Interviewer: The target is the flagellar protein FliT from Planctomycetota: MDSKEDQNPFDQLEGLLEKQIQLATQNKYADVESITETTNSLVKQLSNKKPDDFKQKQERILQLYKKLDLILSAEKKLVKDQQQQADNVRKIINTYHIPSR

The starting design is a 94-residue minibinder: SEELQKLIDEAEEALEKAEEKVEKGEEVSLEEIEEVLDKLEDAVRYIIKELEDPDSSEEVIMALASVQSMLIIFIILVKVRRILERLRREEREE

A model of the two together, with the target as the first chain:
């Protein structure tokens, strides 16, 4: 029973956010959702508190956001590629009236 | 902060429209999903710009808002991914 206030609350948030990013890259989005809902009350507890190493934490959060931007860009590209593929198939079917069996 | 809230609200609204279609059994287009992802990208890039700005006198408030926003963005992304997986499964059946 040694885990009472083991970490700075901002360190806990950083760790959870980093875990969410890691899980998202592994396609484990159910685990991302579970962690996200768990951390909300912690964030509310930290309102108006300044951590001792604030600039370091701000830089870490910035790096996490840059990874999130990459994740979103990859998802957008997959959706755009899927759109283009579906549009191409639709044009071929309409032109030749090929029944699907 | 007011701009950040607006960007997040726009992404949530776009997601809610898509989720309403899913609940009604209506088809959700890939364009509607792309709109949600575009709104999320706008919010993320705004936050990156704000976190890179060294002149902010309310750095603590912005850092906390950015953590709250990341949590919301992940919730939206999870729901988008579930809709996309459903659409990909339905396309194989056609």
């Amino acid at each position: 029973m040694d885990s009472k206030e083991d970490q700075n609350p901002f360190d806990q948030l950083e760790g959870l956010l980093e875990k969410q990013i890691q899980l998202a890259t592994q396609n484990k989005y159910a685990d991302v959702e579970s962690i996200t809902e768990t951390t909300n009350s912690l964030v509310k507890q930290l309102s108006n508190k300044k951590p001792d190493d604030f600039k370091q934490k701000q830089e870490r959060i910035l790096q996490l956001y840059k990874k999130l931007d990459l994740i979103l860009s990859a998802e957008k590209k997959l959706v755009k590629d899927q759109q283009q593929q579906a549009d191409n198939v639709r044009k071929i079917i309409n032109t030749y009236h090929i029944p699907s069996r | 902060s007011e701009e950040l809230q607006k960007l997040i609200d726009e992404a949530e609204e776009a997601l809610e429209k898509a989720e309403e279609k899913v609940e009604k059994g209506e088809e959700v287009s890939l364009e509607e999903i792309e709109e949600v992802l575009d709104k999320l990208e706008d919010a993320v890039r705004y936050i990156i710009k704000e976190l890179e700005d060294p002149d902010s006198s309310e750095e603590v408030i912005m850092a906390l808002a950015s953590v709250q926003s990341m949590l919301i963005i992940f919730i939206i992304l999870v729901k988008v991914r579930r809709i996309l997986e459903r659409l990909r499964r339905e396309e194989r059946e056609e």

Where do they meet?

Designer: Binder helix 2 lies along the target's helical stretch from Q58 to Q83. Helix 3 shares part of that surface and also reaches target residues from F10 to F54. These structures are models, so every effect on binding is a prediction rather than a measurement.

Interviewer: What does the binder mutation L64M do?

Designer: Predicted binding is unchanged. This helix 3 residue still touches target F10 and now reaches L46, but the flexible methionine brings no evident advantage, so leucine stays.

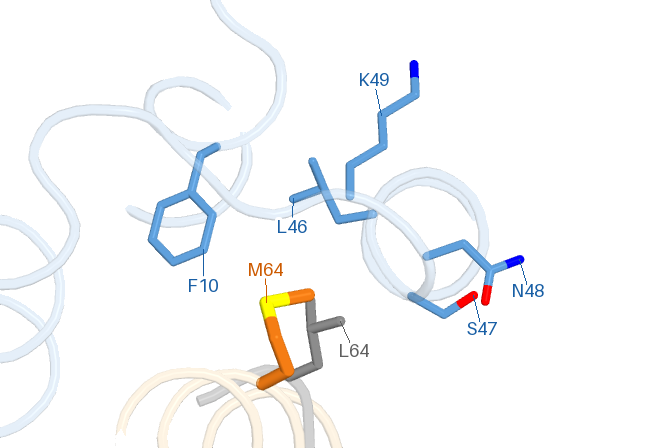
L64M near target F10 and L46, with the old side chain gray, the new one orange and target residues blue. These views use one predicted model apiece and draw its polar contacts as dashes; the discussion ignores those that don't recur across predictions.

Interviewer: And E31L/E41W, on helix 2?

Designer: The pair ranks worse. Position 31 loses its hydrogen bond to target Q83. Tryptophan rests against target K76 and K80, giving up glutamate's hydrogen bond to S73 and salt bridge to K76. The binder also docks differently, perhaps because those polar links helped position it.

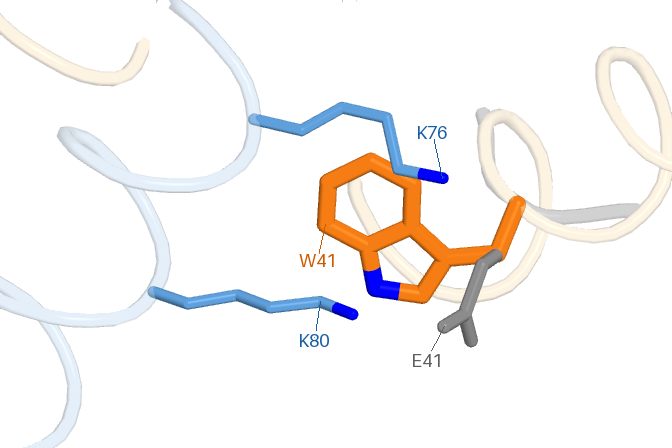
E41W beside target K76 and K80, with the old binder laid onto the new pose.

Interviewer: What about R82H, on helix 3?

Designer: It ranks about the same and is not kept. The salt bridge to target E33 becomes a hydrogen bond, which seems an adequate substitute.

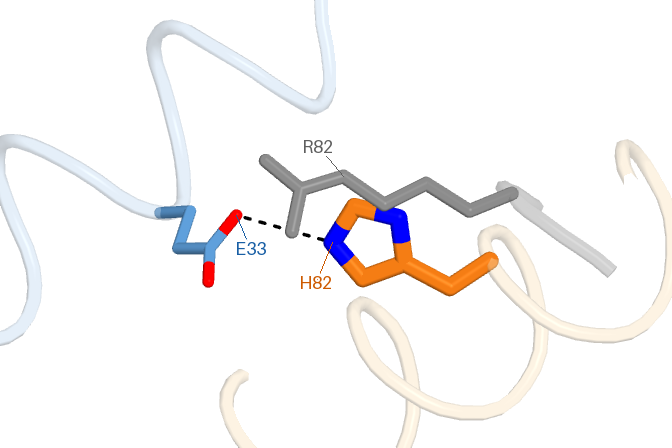
R82H beside target E33.

Interviewer: How does I73V/L84F fare?

Designer: Expected affinity holds level. Valine still meets target L68, while phenylalanine extends from target V79 to L78 and Q82. The broader contact yields no net benefit, and neither mutation is retained.

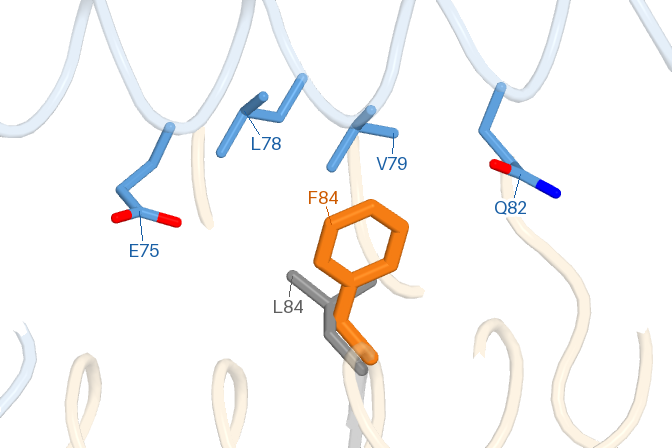
L84F near target L78, V79 and Q82.

Interviewer: What comes of E31R/E34Y?

Designer: The modelled interaction is about as strong as before, so the starting design stands. Arginine only grazes target Q83, losing the hydrogen bond. Tyrosine gives up the salt bridge to target K80 but lies against K76 and K80, whose long carbon chains may offer compensating packing.

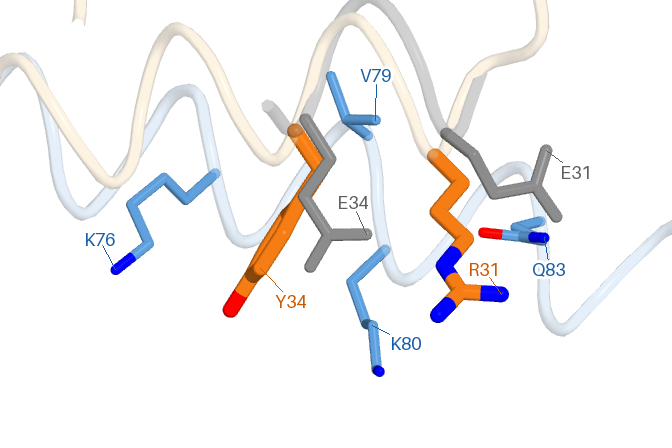
E31R/E34Y near target K76, K80 and Q83.

Interviewer: And V60I, early in helix 3?

Designer: Predicted binding is stronger, making this the best design so far. Isoleucine touches the same target residues as valine, K50 and F54, and its extra carbon may fill the space more snugly. Elsewhere, binder V67 gains contact with target F10, while binder L51 loses its hydrogen bond to target Q58 and its contact with Y65.

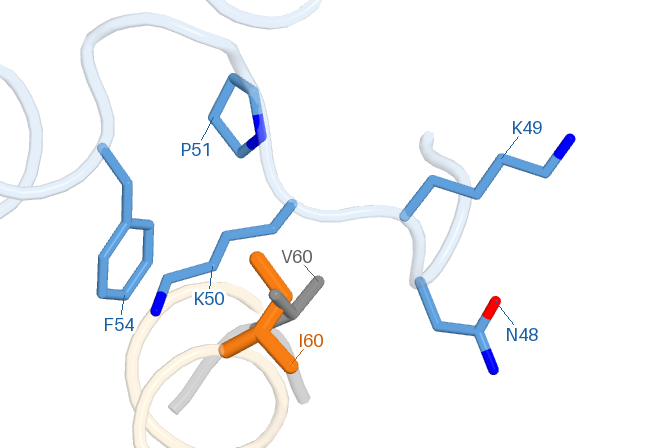
V60I near target K50 and F54.

Interviewer: With I60 carried forward, what does M70F/F74L do?

Designer: It is predicted to weaken binding. The ring at 70 adds contacts with target I21 and L68, but leucine at 74 keeps only target Q20, losing I21, V32 and L68. A ring one turn away may be a poor replacement for F74, though this step cannot separate the two mutations.

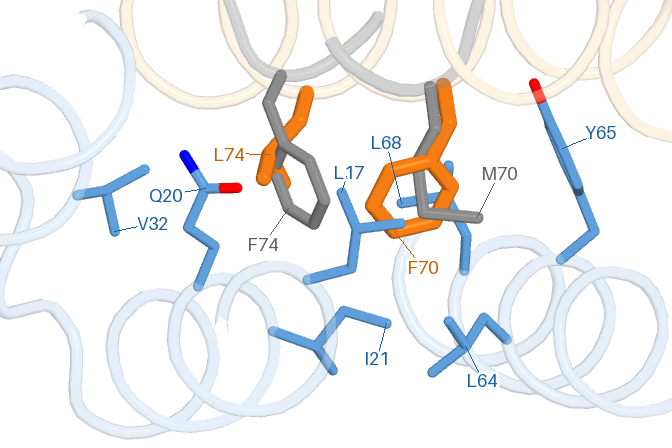
M70F/F74L among target L17, Q20, I21, V32 and L68.

Interviewer: What about I47L/V67T?

Designer: That is expected to reduce affinity. Position 47 still meets target Y65. Threonine at 67 keeps target L13 and gains L17, but loses F10 and I61. Its hydroxyl may suit this greasy patch poorly, although the altered shape at 47 could also matter.

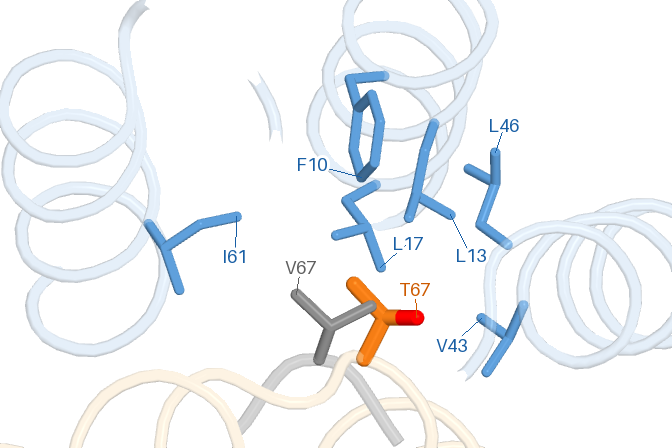
V67T among target F10, L13, L17 and I61.

Interviewer: And L51K, near the end of helix 2?

Designer: The modelled interaction gets weaker. Leucine sits against target I61 and L62, whereas lysine meets Y65, and the binder takes a different pose. A charge is probably unwelcome against that hydrophobic pair.

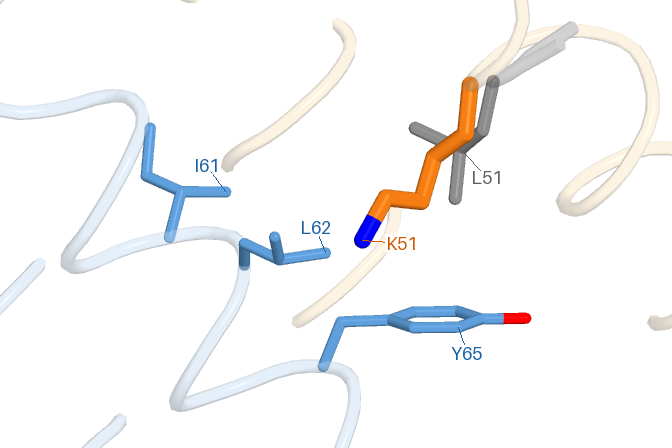
L51K near target I61, L62 and Y65, with the old binder laid onto the new pose.

Interviewer: How does I47F/I60T compare?

Designer: It ranks worse than the best design so far. Phenylalanine maintains contact with target Y65, but threonine loses target F54 and only brushes K49 and K50. Together with V60I, this suggests that position 60 benefits from hydrophobic bulk, though F47 may share the blame.

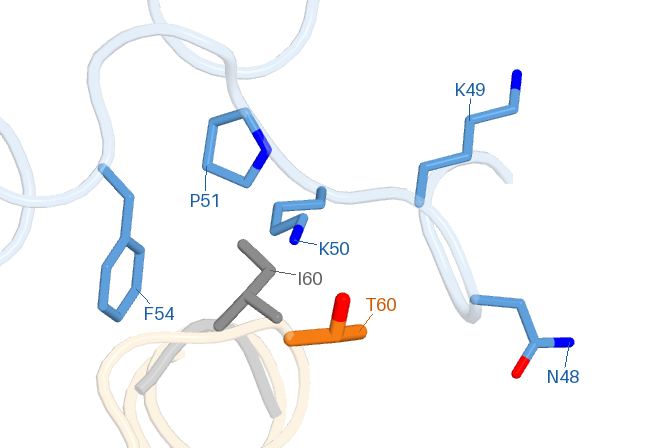
I60T near target K49, K50 and F54.

Interviewer: What happens with L71Q, midway along helix 3?

Designer: Predicted binding stays about level, so leucine remains. Glutamine preserves packing against target T39 and V43 and forms hydrogen bonds to Q20 and N40. Those bonds may just repay the cost of stripping water from the amide.

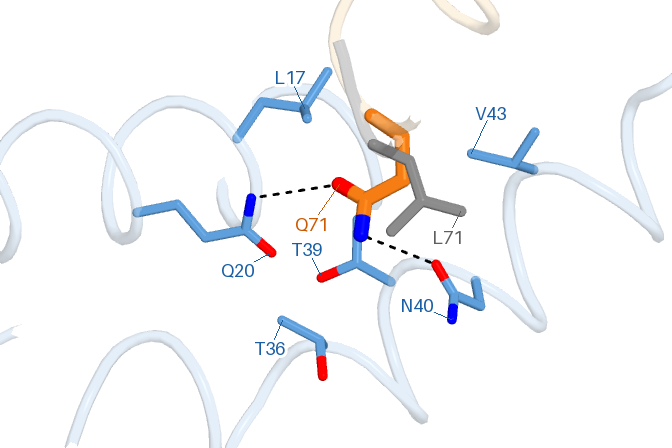
L71Q among target Q20, T39, N40 and V43.

Interviewer: And L30E/F74Y?

Designer: Predicted binding is far weaker. Glutamate at 30 keeps target V79 and Q83 but loses Q82. Tyrosine at 74 keeps target I21 and L68 but loses Q20 and V32, and binder L71, I75 and L77 shed contacts too. The added hydroxyl may unsettle helix 3, while the new charge beside target V79 could also be costly.

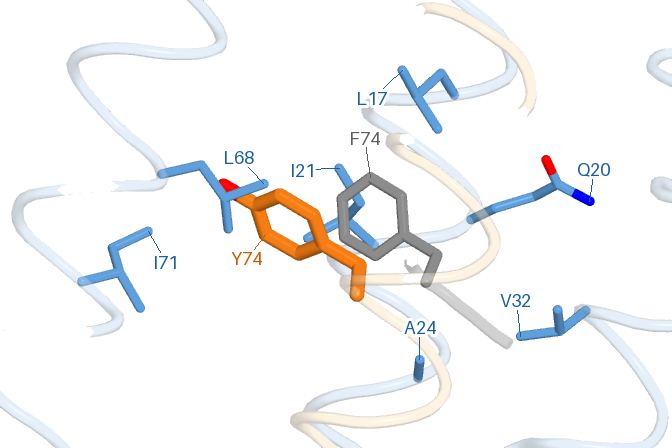
F74Y among target Q20, I21, V32 and L68.

Interviewer: What does L51M/L64G give?

Designer: The design ranks worse. Methionine adds contacts with target Q58 and Y65, but glycine loses target L46 and N48 and scarcely reaches F10. Glycine removes packing and tends to destabilize helices, so it is a plausible cause, though it is not isolated here.

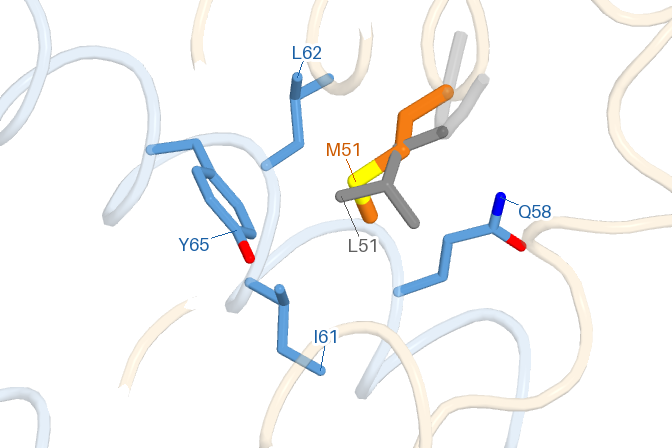
L51M beside target Q58, I61, L62 and Y65.

Interviewer: How about Q68T/L71V?

Designer: This is expected to reduce affinity sharply. Both positions leave target V43, and 71 also leaves T39 and N40. The binder shifts, with threonine meeting target L17 and hydrogen bonding to Y65, and valine meeting target L68 and L72. These shorter, beta-branched residues may be unable to support the original seating of helix 3.

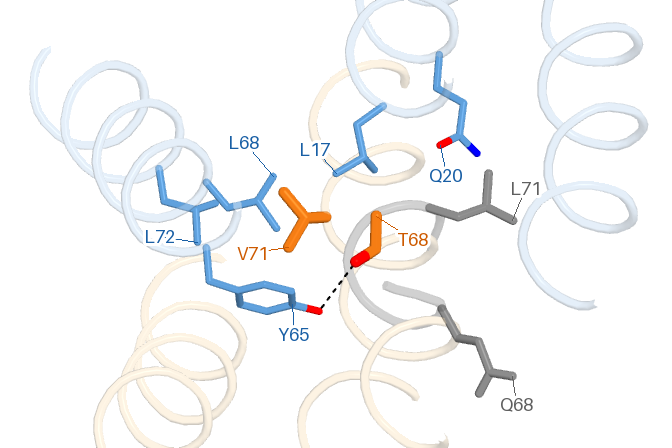
Q68T/L71V near target L17, Y65, L68 and L72, with the old binder laid onto the new pose.

Interviewer: And L71F?

Designer: The ranking hardly moves, and the mutation is not kept. The ring retains target T39 and N40 and trades V43 for T36, so this position appears to have room for a larger residue without rewarding it.

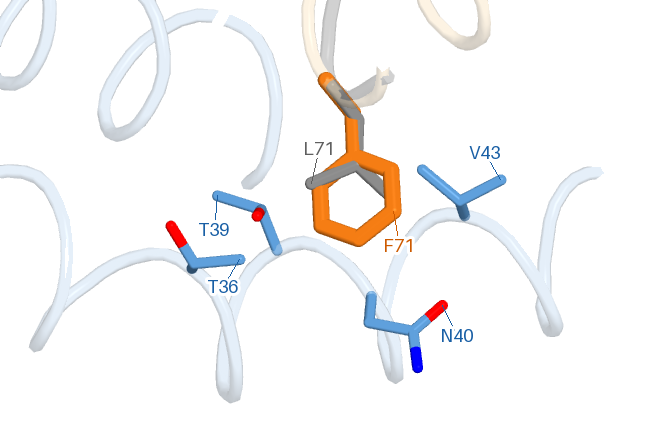
L71F beside target T36, T39, N40 and V43.

Interviewer: What is the effect of E34Q/R82N?

Designer: The pair is predicted to weaken binding. Salt bridges to target K80 and E33 both disappear: glutamine rests against target K76 and V79, and asparagine finds no lasting partner. Earlier steps gave up each bridge without a net penalty, so the cost may come from losing both, or from these replacements compensating less well than tyrosine and histidine.

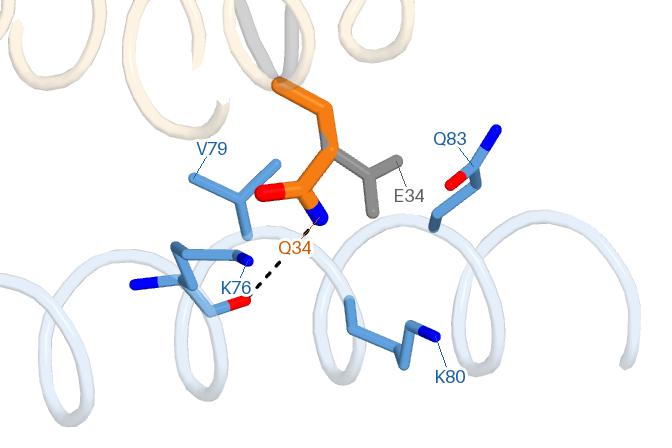
E34Q near target K76, V79 and K80.

Interviewer: And L64K/L71Q?

Designer: The modelled interaction gets stronger, and both mutations are kept. Lysine leaves target F10 but still lies against L46, and it hydrogen bonds to that residue's backbone and to N48. Glutamine hydrogen bonds to target Q20 and T39 while touching T36 and N40. L71Q alone made little difference, which points to lysine or to the combination. Lysine seems suited to this target loop, offering a carbon chain for packing and an amine for exposed oxygens.

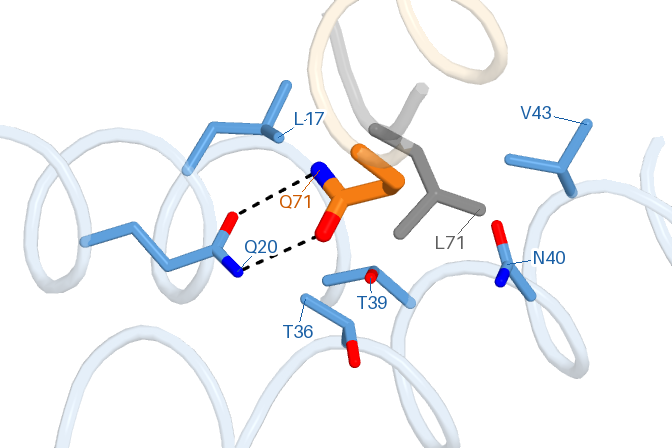
L71Q among target Q20, T36, T39 and N40.

Interviewer: Which design is best overall?

Designer: V60I/L64K/L71Q, which ranks far better than the start and has a confidently predicted interface. Its sequence is: SEELQKLIDEAEEALEKAEEKVEKGEEVSLEEIEEVLDKLEDAVRYIIKELEDPDSSEEIIMAKASVQSMQIIFIILVKVRRILERLRREEREE

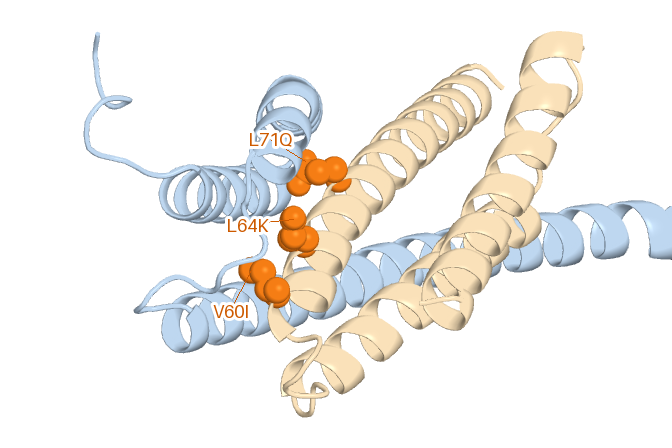
The final complex, with the target pale blue, the binder pale orange and the side chains changed by V60I/L64K/L71Q as orange spheres.

Interviewer: What does this target want from a binder?

Designer: The predictions favor two helices presenting a hydrophobic face. That means binder L51 against target I61 and L62, isoleucine at 60 against target F54, a nonpolar residue at 67 near target L13, and phenylalanine at 74 among target I21, V32 and L68. The evidence for 67 and 74 comes only from paired mutations.

Around that core, they favor long polar side chains: lysine at 64 for the target's L46 to N48 loop, together with glutamine at 71, a position that also tolerates leucine or phenylalanine. They also support keeping complementary charges, with binder E34, E41 and R82 facing target K80, K76 and E33, respectively.

They disfavor lysine at 51 and, judging from paired mutations, threonine at 60 or 67, glycine at 64, leucine or tyrosine at 74, short branched residues at both 68 and 71, and giving up the salt bridges at 34 and 82 together.